Engineer: The target is a bacterial DUF6538 domain-containing protein: MSKMGRLVRGGNVYYHRASIPADIKDSYPKSEKTFSLKTRDYREAVKLVRVAAVEVDLKFEEHRRKIAGQRLVQQARAVVEAEQRATKT

The starting binder is a nanobody: QVQLQESGGGLVQAGGSLRLSCAASGSTISNYFVGWYRQAPGKQRELVAVILGTVTDYADSVKGRFTISRDNAKNTVYLQMDSLRPEDTAVYYCNAFDYDDTGPDYWGQGTQVTVSS

Predicted complex (target, then binder):
């Protein structure tokens, strides 16, 4: 299970841990997505981390779409501003 | 602070169905881990089903019979239990926590489910 590579143990409690994908790393507020699953039971942790991993990946994709939309808006604004500046002088 | 209240338990014959509700108050739980746990007398509490966002998972013993779902407008998570068996008899608990927060998890007081043969 590739999602099991995100399950880590800190002391006696299990965590989800994932590196931020390289293509969104520069715009992401933290260097990794790590949080407690609030359980000491391995079999519970396996089920929780599978669910967590899918949801975290969905959130990474939402971030990608947000960045793509912002880039398009910034490009359009820069063209308008350049045209306005050229007519002013 | 979140308060959780379970409802929908009761006595039902084997093969029957029940729907449990876990209604939250105090804060929106739409982005929380929400799990249903159960505990039969003399046994350890066990995870039955979990939901985060739209993603779900189940204990092997209930797959195909139980369905976890949420209604964000009502701030409520459900457990639909079909094809009930006497071994499903337990107190069912709702658990929720915000995975993006270091705060506590929250538990309801439980609702009894009894399945007679």
């Amino acid at each position: 299970m590739s999602k099991m590579g995100r399950l880590v143990r800190g002391g006696n409690v299990y965590y989800h841990r994932a590196s931020i994908p390289a293509d969104i790393k520069d715009s992401y507020p933290k260097s990794e997505k790590t949080f407690s699953l609030k359980t000491r039971d391995y079999r519970e942790a396996v089920k929780l981390v599978r669910v967590a991993a899918v949801e975290v990946d969905l959130k990474f994709e939402e971030h990608r779409r947000k960045i793509a939309g912002q880039r398009l808006v910034q490009q359009a604004r820069a063209v308008v501003e350049a045209e306005q500046r050229a007519t002013k002088t | 602070q979140v308060q959780l209240q379970e409802s929908g338990g009761g006595l039902v014959q084997a093969g029957g169905s029940l729907r449990l509700s876990c209604a939250a108050s105090g804060s929106t739980i739409s982005n929380y881990f929400v799990g249903w746990y159960r505990q039969a007398p003399g046994k350890q509490r066990e995870l039955v089903a979990v939901i985060l966002g739209t993603v779900t998972d189940y204990a092997d013993s209930v797959k195909g019979r139980f369905t976890i779902s949420r209604d964000n407008a009502k701030n409520t998570v459900y457990l639909q239990m079909d094809s009930l068996r006497p071994e499903d008899t337990a107190v069912y608990y709702c658990n929720a926590f915000d995975y993006d927060d270091t705060g506590p998890d929250y538990w309801g007081q439980g609702t009894q489910v009894t399945v007679s043969s």

Where do they meet?

Analyst: Mainly along a target helix bearing E44, K47, L48, V51, A52, V54 and E55, and beside it at strand residues K33 and F35 and loop residues L37 and K38. Numbering is sequential along each chain, without an antibody scheme. Every structure and binding outcome here is computed, not measured. Each variant is compared with the template, the best design so far.

Engineer: True or false: L52Y, in the binder's CDR2, would outperform the starting template.

Analyst: False, it is predicted to underperform badly. Leucine rests against target E55, whereas the tyrosine variant finds no reliable binding position. The larger ring may be hard to accommodate in this setting.

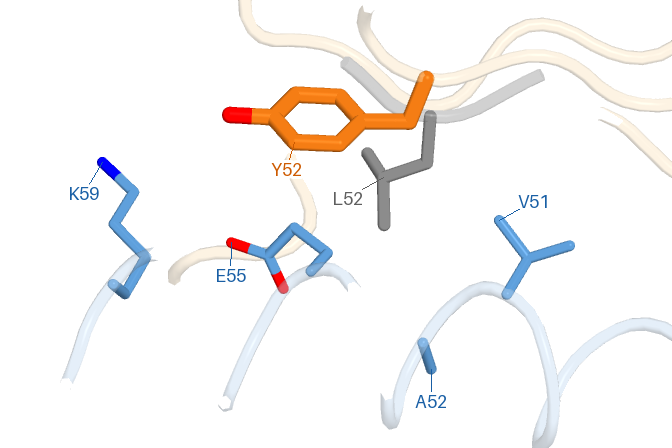
L52Y near target V51, A52, E55 and K59, with the old side chain gray, the new one orange and target residues blue. Throughout, dashed lines are the polar contacts of just the one model drawn; the text goes by what most predictions agree on, which may be fewer bonds.

Engineer: Following G53S, next door, how does the binder compare?

Analyst: It is predicted to bind better. Glycine only grazes target E55, while serine settles against it, probably filling a small gap. G53S joins the template.

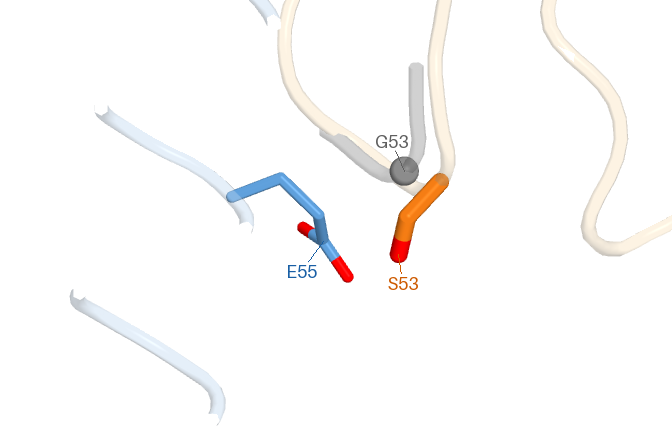
G53S beside target E55.

Engineer: How's binding affected by F33Y in CDR1?

Analyst: Negatively, by prediction. Phenylalanine touches target L37, L48, V51 and A52. Tyrosine hydrogen-bonds to the L48 backbone but loses A52. That bond may not repay the cost of putting a hydroxyl in a greasy patch.

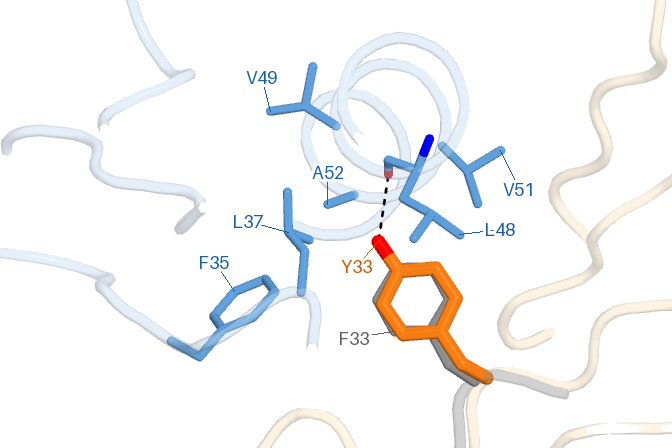
F33Y among target F35, L37, L48, V51 and A52.

Engineer: Is binding enhanced by V50I in CDR2?

Analyst: No, predicted binding is essentially unaltered. Isoleucine keeps valine's contact with target L48 and adds K47 and V51. Elsewhere, binder D105 meets target K38 and binder F33 leaves L37. The extra methyl seems to fit without paying off.

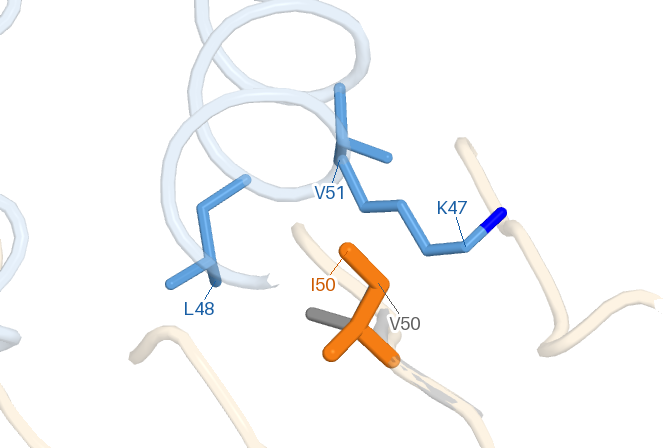
V50I with target K47, L48 and V51.

Engineer: Classify L52I as affinity-enhancing, affinity-reducing or neutral.

Analyst: Strongly affinity-reducing in the model. Isoleucine retains target E55 and adds V51. Binder Y99 gains E55, D105 gains K38, and F33 loses L37. These contacts don't explain the drop, though branching next to the backbone may fit poorly here.

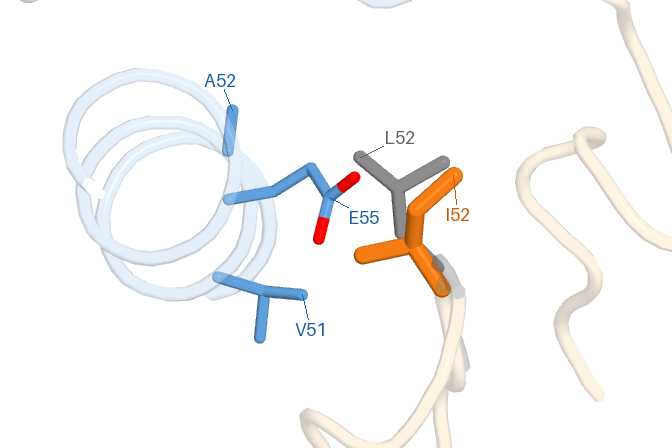
L52I with target V51, A52 and E55.

Engineer: True or false: Y99T, in CDR3, would outperform the template.

Analyst: True, it is predicted to. Both residues lie against target F35, so the smaller threonine may simply sit more easily beside the strand. Again binder D105 gains K38 and F33 loses L37, but those shifts accompany other outcomes too. Y99T is carried forward.

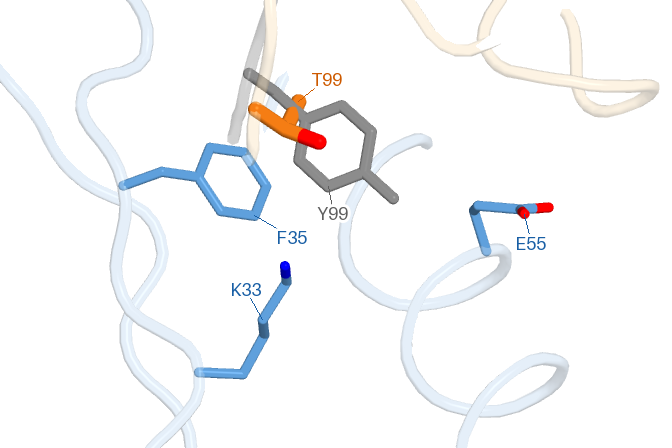
Y99T near target K33, F35 and E55.

Engineer: Following L52Y on this G53S/Y99T template, how does the binder compare?

Analyst: It is predicted to bind comparably. Tyrosine keeps leucine's contact with target E55 and adds F35 and A52, while binder S53 hydrogen-bonds to E55. Tolerance for the ring apparently depends on its neighbors, though neither earlier substitution can be singled out. Leucine stays.

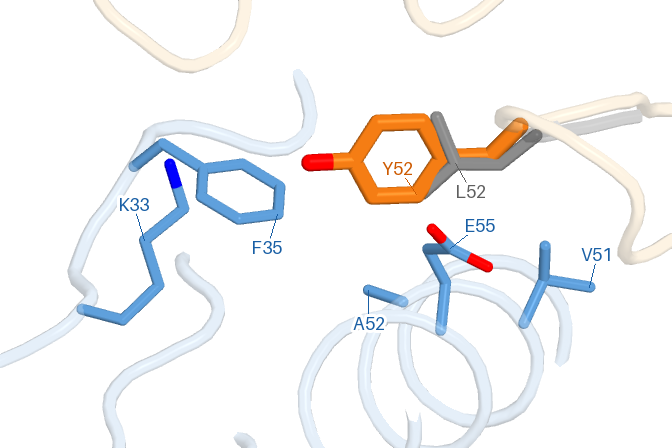
L52Y with target K33, F35, V51, A52 and E55.

Engineer: How's binding affected by D105G in CDR3?

Analyst: Very negatively, the prediction says. Aspartate lies against target K38, and with glycine the complex has no dependable arrangement. Losing a negative charge beside lysine could matter, as could a floppier loop.

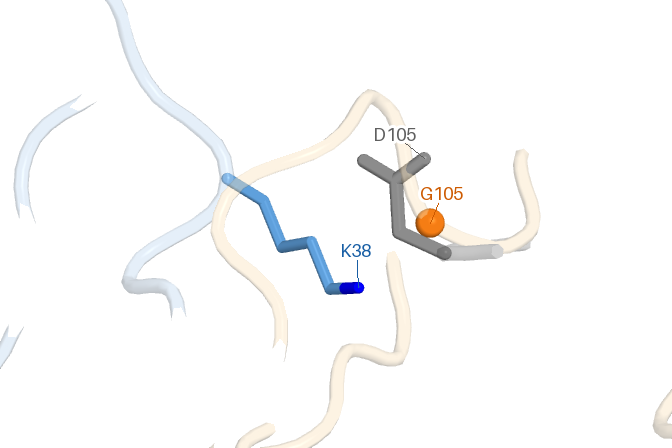
D105G laid onto the earlier design's pose, beside target K38.

Engineer: Is binding enhanced by F33M?

Analyst: Yes, it is predicted to be enhanced. Phenylalanine here touches target L48, V51 and A52, and methionine keeps L48 and A52. Despite losing V51, a flexible nonpolar chain may follow this surface better than either rigid ring. F33M enters the template.

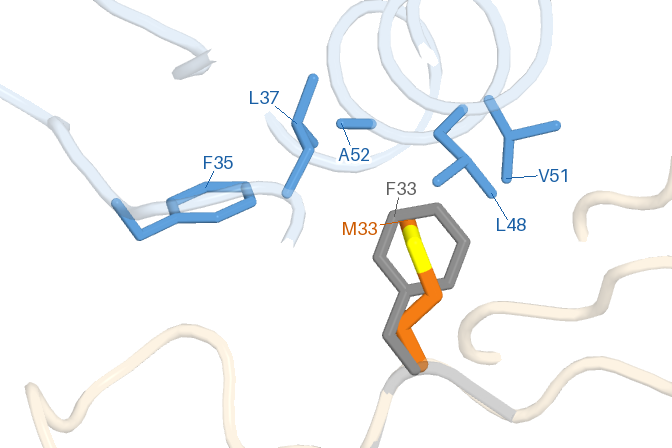
F33M among target F35, L37, L48, V51 and A52.

Engineer: How would you classify V50W?

Analyst: As sharply affinity-reducing, by prediction. Valine sits against target L48, but tryptophan leaves no trustworthy docked structure. Its double ring is probably too big for the space against the helix.

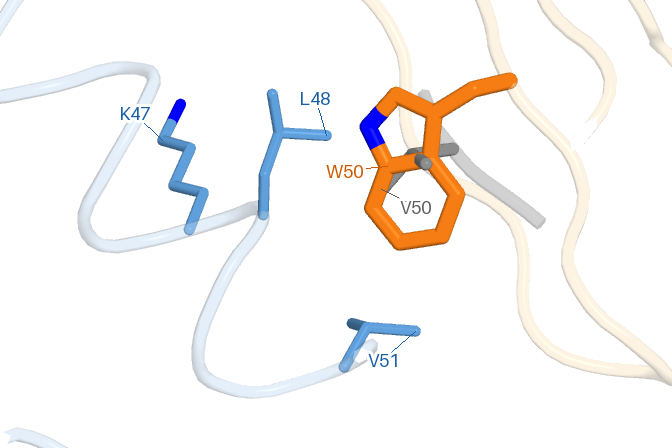
V50W near target K47, L48 and V51.

Engineer: True or false: Y58Q, in CDR2, would outperform the template.

Analyst: False, the two are predicted to tie. Tyrosine's backbone hydrogen bond to target K47 gives way to a glancing contact, while binder D60 forms a salt bridge with that lysine, perhaps compensating. The template keeps tyrosine.

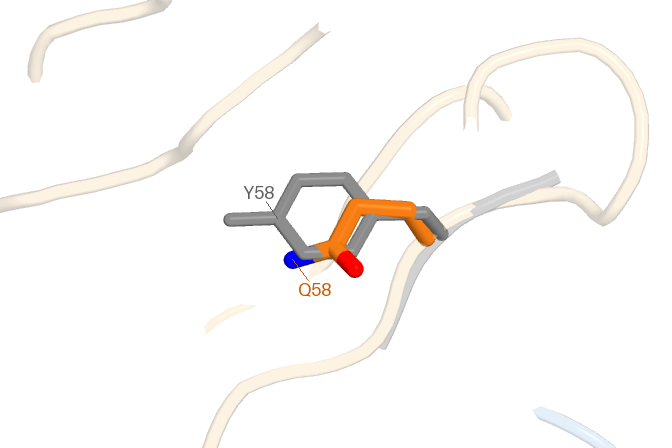
Y58Q, with no target residue close enough to draw.

Engineer: Following V50F, how does the binder compare?

Analyst: It is predicted to bind far worse. Phenylalanine adds target K47 and V51 to L48, as isoleucine does. But binder M33 loses A52, binder L47 loses target K47, and Y58 loses its backbone bond to K47. The ring seems to wedge its neighbors off the helix.

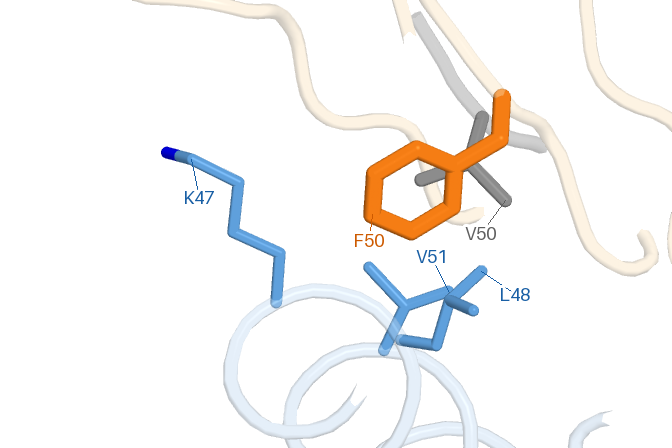
V50F against target K47, L48 and V51.

Engineer: How's binding affected by Y58F?

Analyst: It isn't, really, in the model. The backbone bond to target K47 survives, and binder D60 again pairs with that lysine. The hydroxyl looks dispensable, and the template is unchanged.

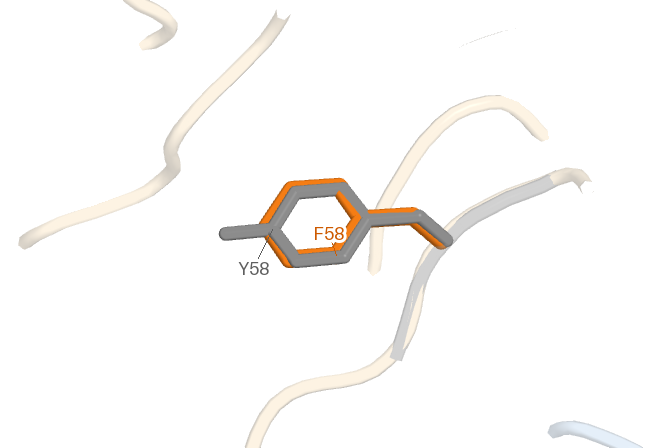
Y58F, with no target residue near enough to show.

Engineer: Is binding enhanced by T99Y, restoring the original residue?

Analyst: No, predicted binding is diminished. In this template, threonine touches target F35 and makes a backbone hydrogen bond with K33. Tyrosine keeps only F35, and binder S53 and V55 both lose E55. The ring's bulk may disturb CDR2 as well as its own loop.

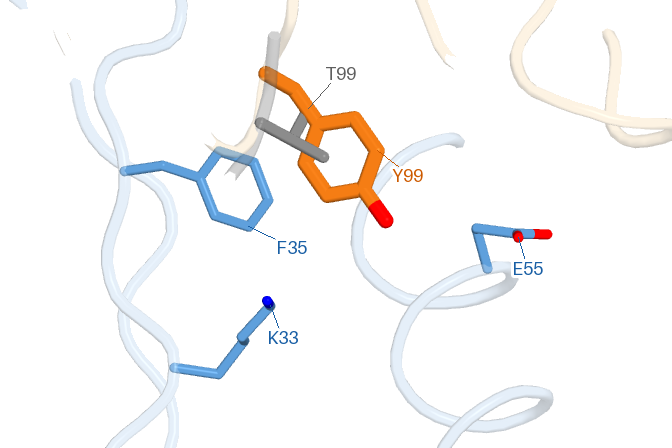
T99Y near target K33, F35 and E55.

Engineer: Classify D100E, in CDR3.

Analyst: Neutral, as computed. Both acids form a salt bridge with target K33, whose flexible side chain can presumably adjust to either length. Aspartate stays.

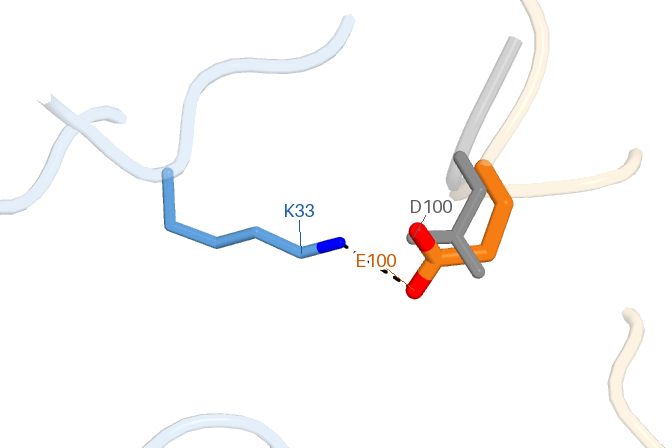
D100E with target K33.

Engineer: True or false: Y58N would outperform the template.

Analyst: False, a tie is expected. Asparagine loses the backbone bond to target K47 and makes no lasting contact of its own. Alongside the glutamine and phenylalanine results, this suggests the position contributes little.

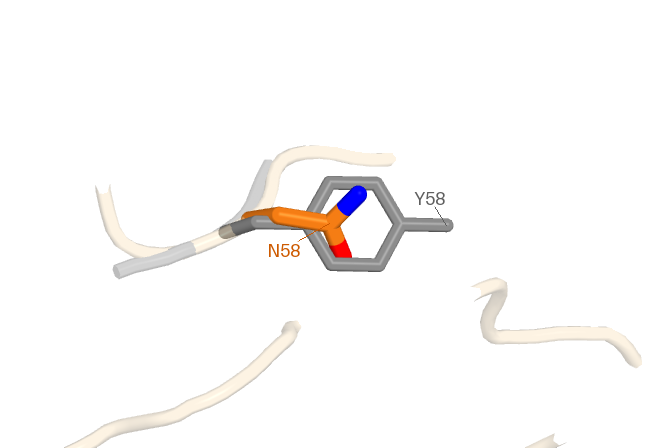
Y58N, with no target residue within drawing range.

Engineer: Following T102D, in CDR3, how does the binder compare?

Analyst: It is predicted to bind comparably. Threonine and aspartate both merely brush target K38, so the new charge is probably too loosely placed to help. Threonine remains.

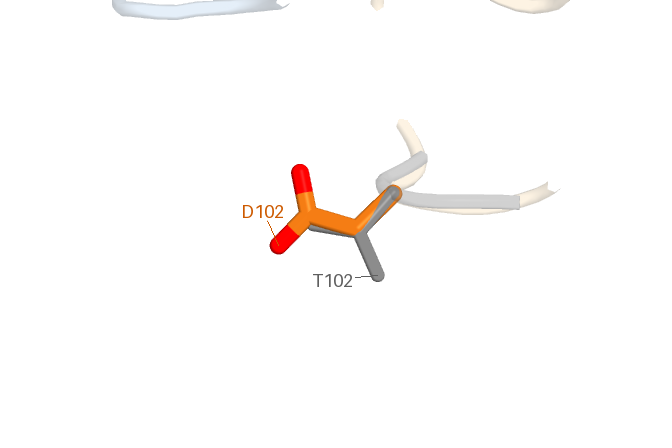
T102D, with no target residue close enough to appear.

Engineer: How's binding affected by L52T?

Analyst: Very negatively, by prediction. Threonine keeps target E55, hydrogen-bonds to it and adds V51. Binder S53 trades its snug contact with E55 for a hydrogen bond, and binder L47 gains a backbone bond with target E44. The added bonds don't explain the decline. Like isoleucine, threonine branches next to the backbone, which may be the shared problem.

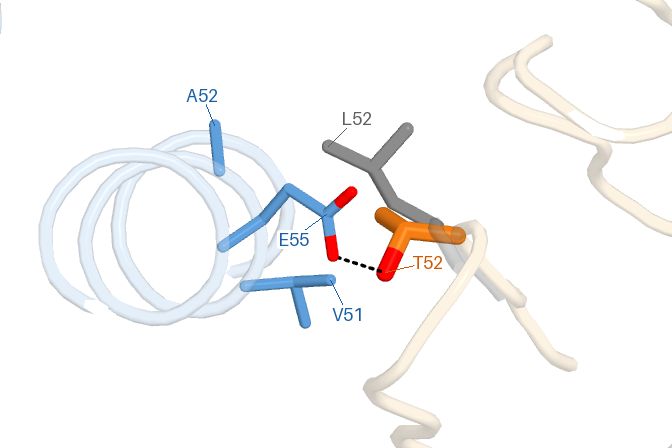
L52T with target V51, A52 and E55.

Engineer: Which design comes out best overall?

Analyst: F33M/G53S/Y99T, which is predicted to bind far better than the start, with a confidently modelled interface.

Its sequence is: QVQLQESGGGLVQAGGSLRLSCAASGSTISNYMVGWYRQAPGKQRELVAVILSTVTDYADSVKGRFTISRDNAKNTVYLQMDSLRPEDTAVYYCNAFDTDDTGPDYWGQGTQVTVSS

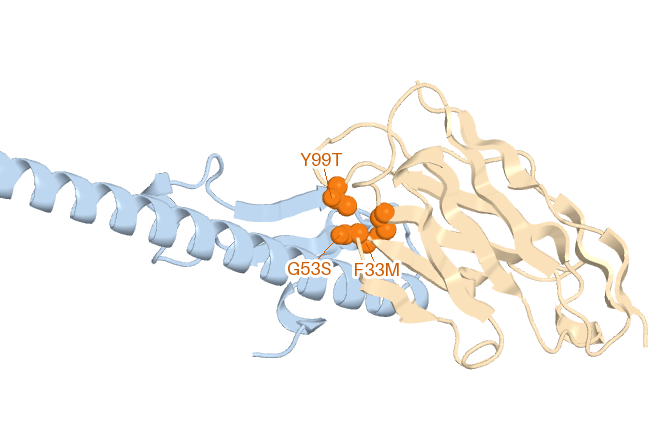
The whole final complex, target pale blue and binder pale orange, with side chains that differ from the start as orange spheres.

Engineer: So what does this target want from a binder?

Analyst: The predictions favor modestly sized nonpolar side chains against the helix: methionine at binder 33 over target L48 and A52, and valine or isoleucine at 50 against L48. Beside target E55, they favor leucine at 52 and serine at 53. At the strand, they prefer threonine to tyrosine at 99, touching F35 with its backbone bonded to K33.

Acids suit the target's lysines in these models: either length works at 100 opposite K33, and D105 is worth keeping beside K38. Other contacts go untested, including binder V55 on the helix, F97 on L37 and K38, and salt bridges from binder R45 and D57 to target E44 and R50. Positions 58 and 102 tolerate the substitutions tried.

The predictions disfavor large rings at 50, tyrosine at 33, isoleucine or threonine at 52, and glycine at 105, while tyrosine at 52 ties at best. Extra contacts and hydrogen bonds alone don't bring better predicted binding. What seems to count is a side chain that fits without displacing its neighbors.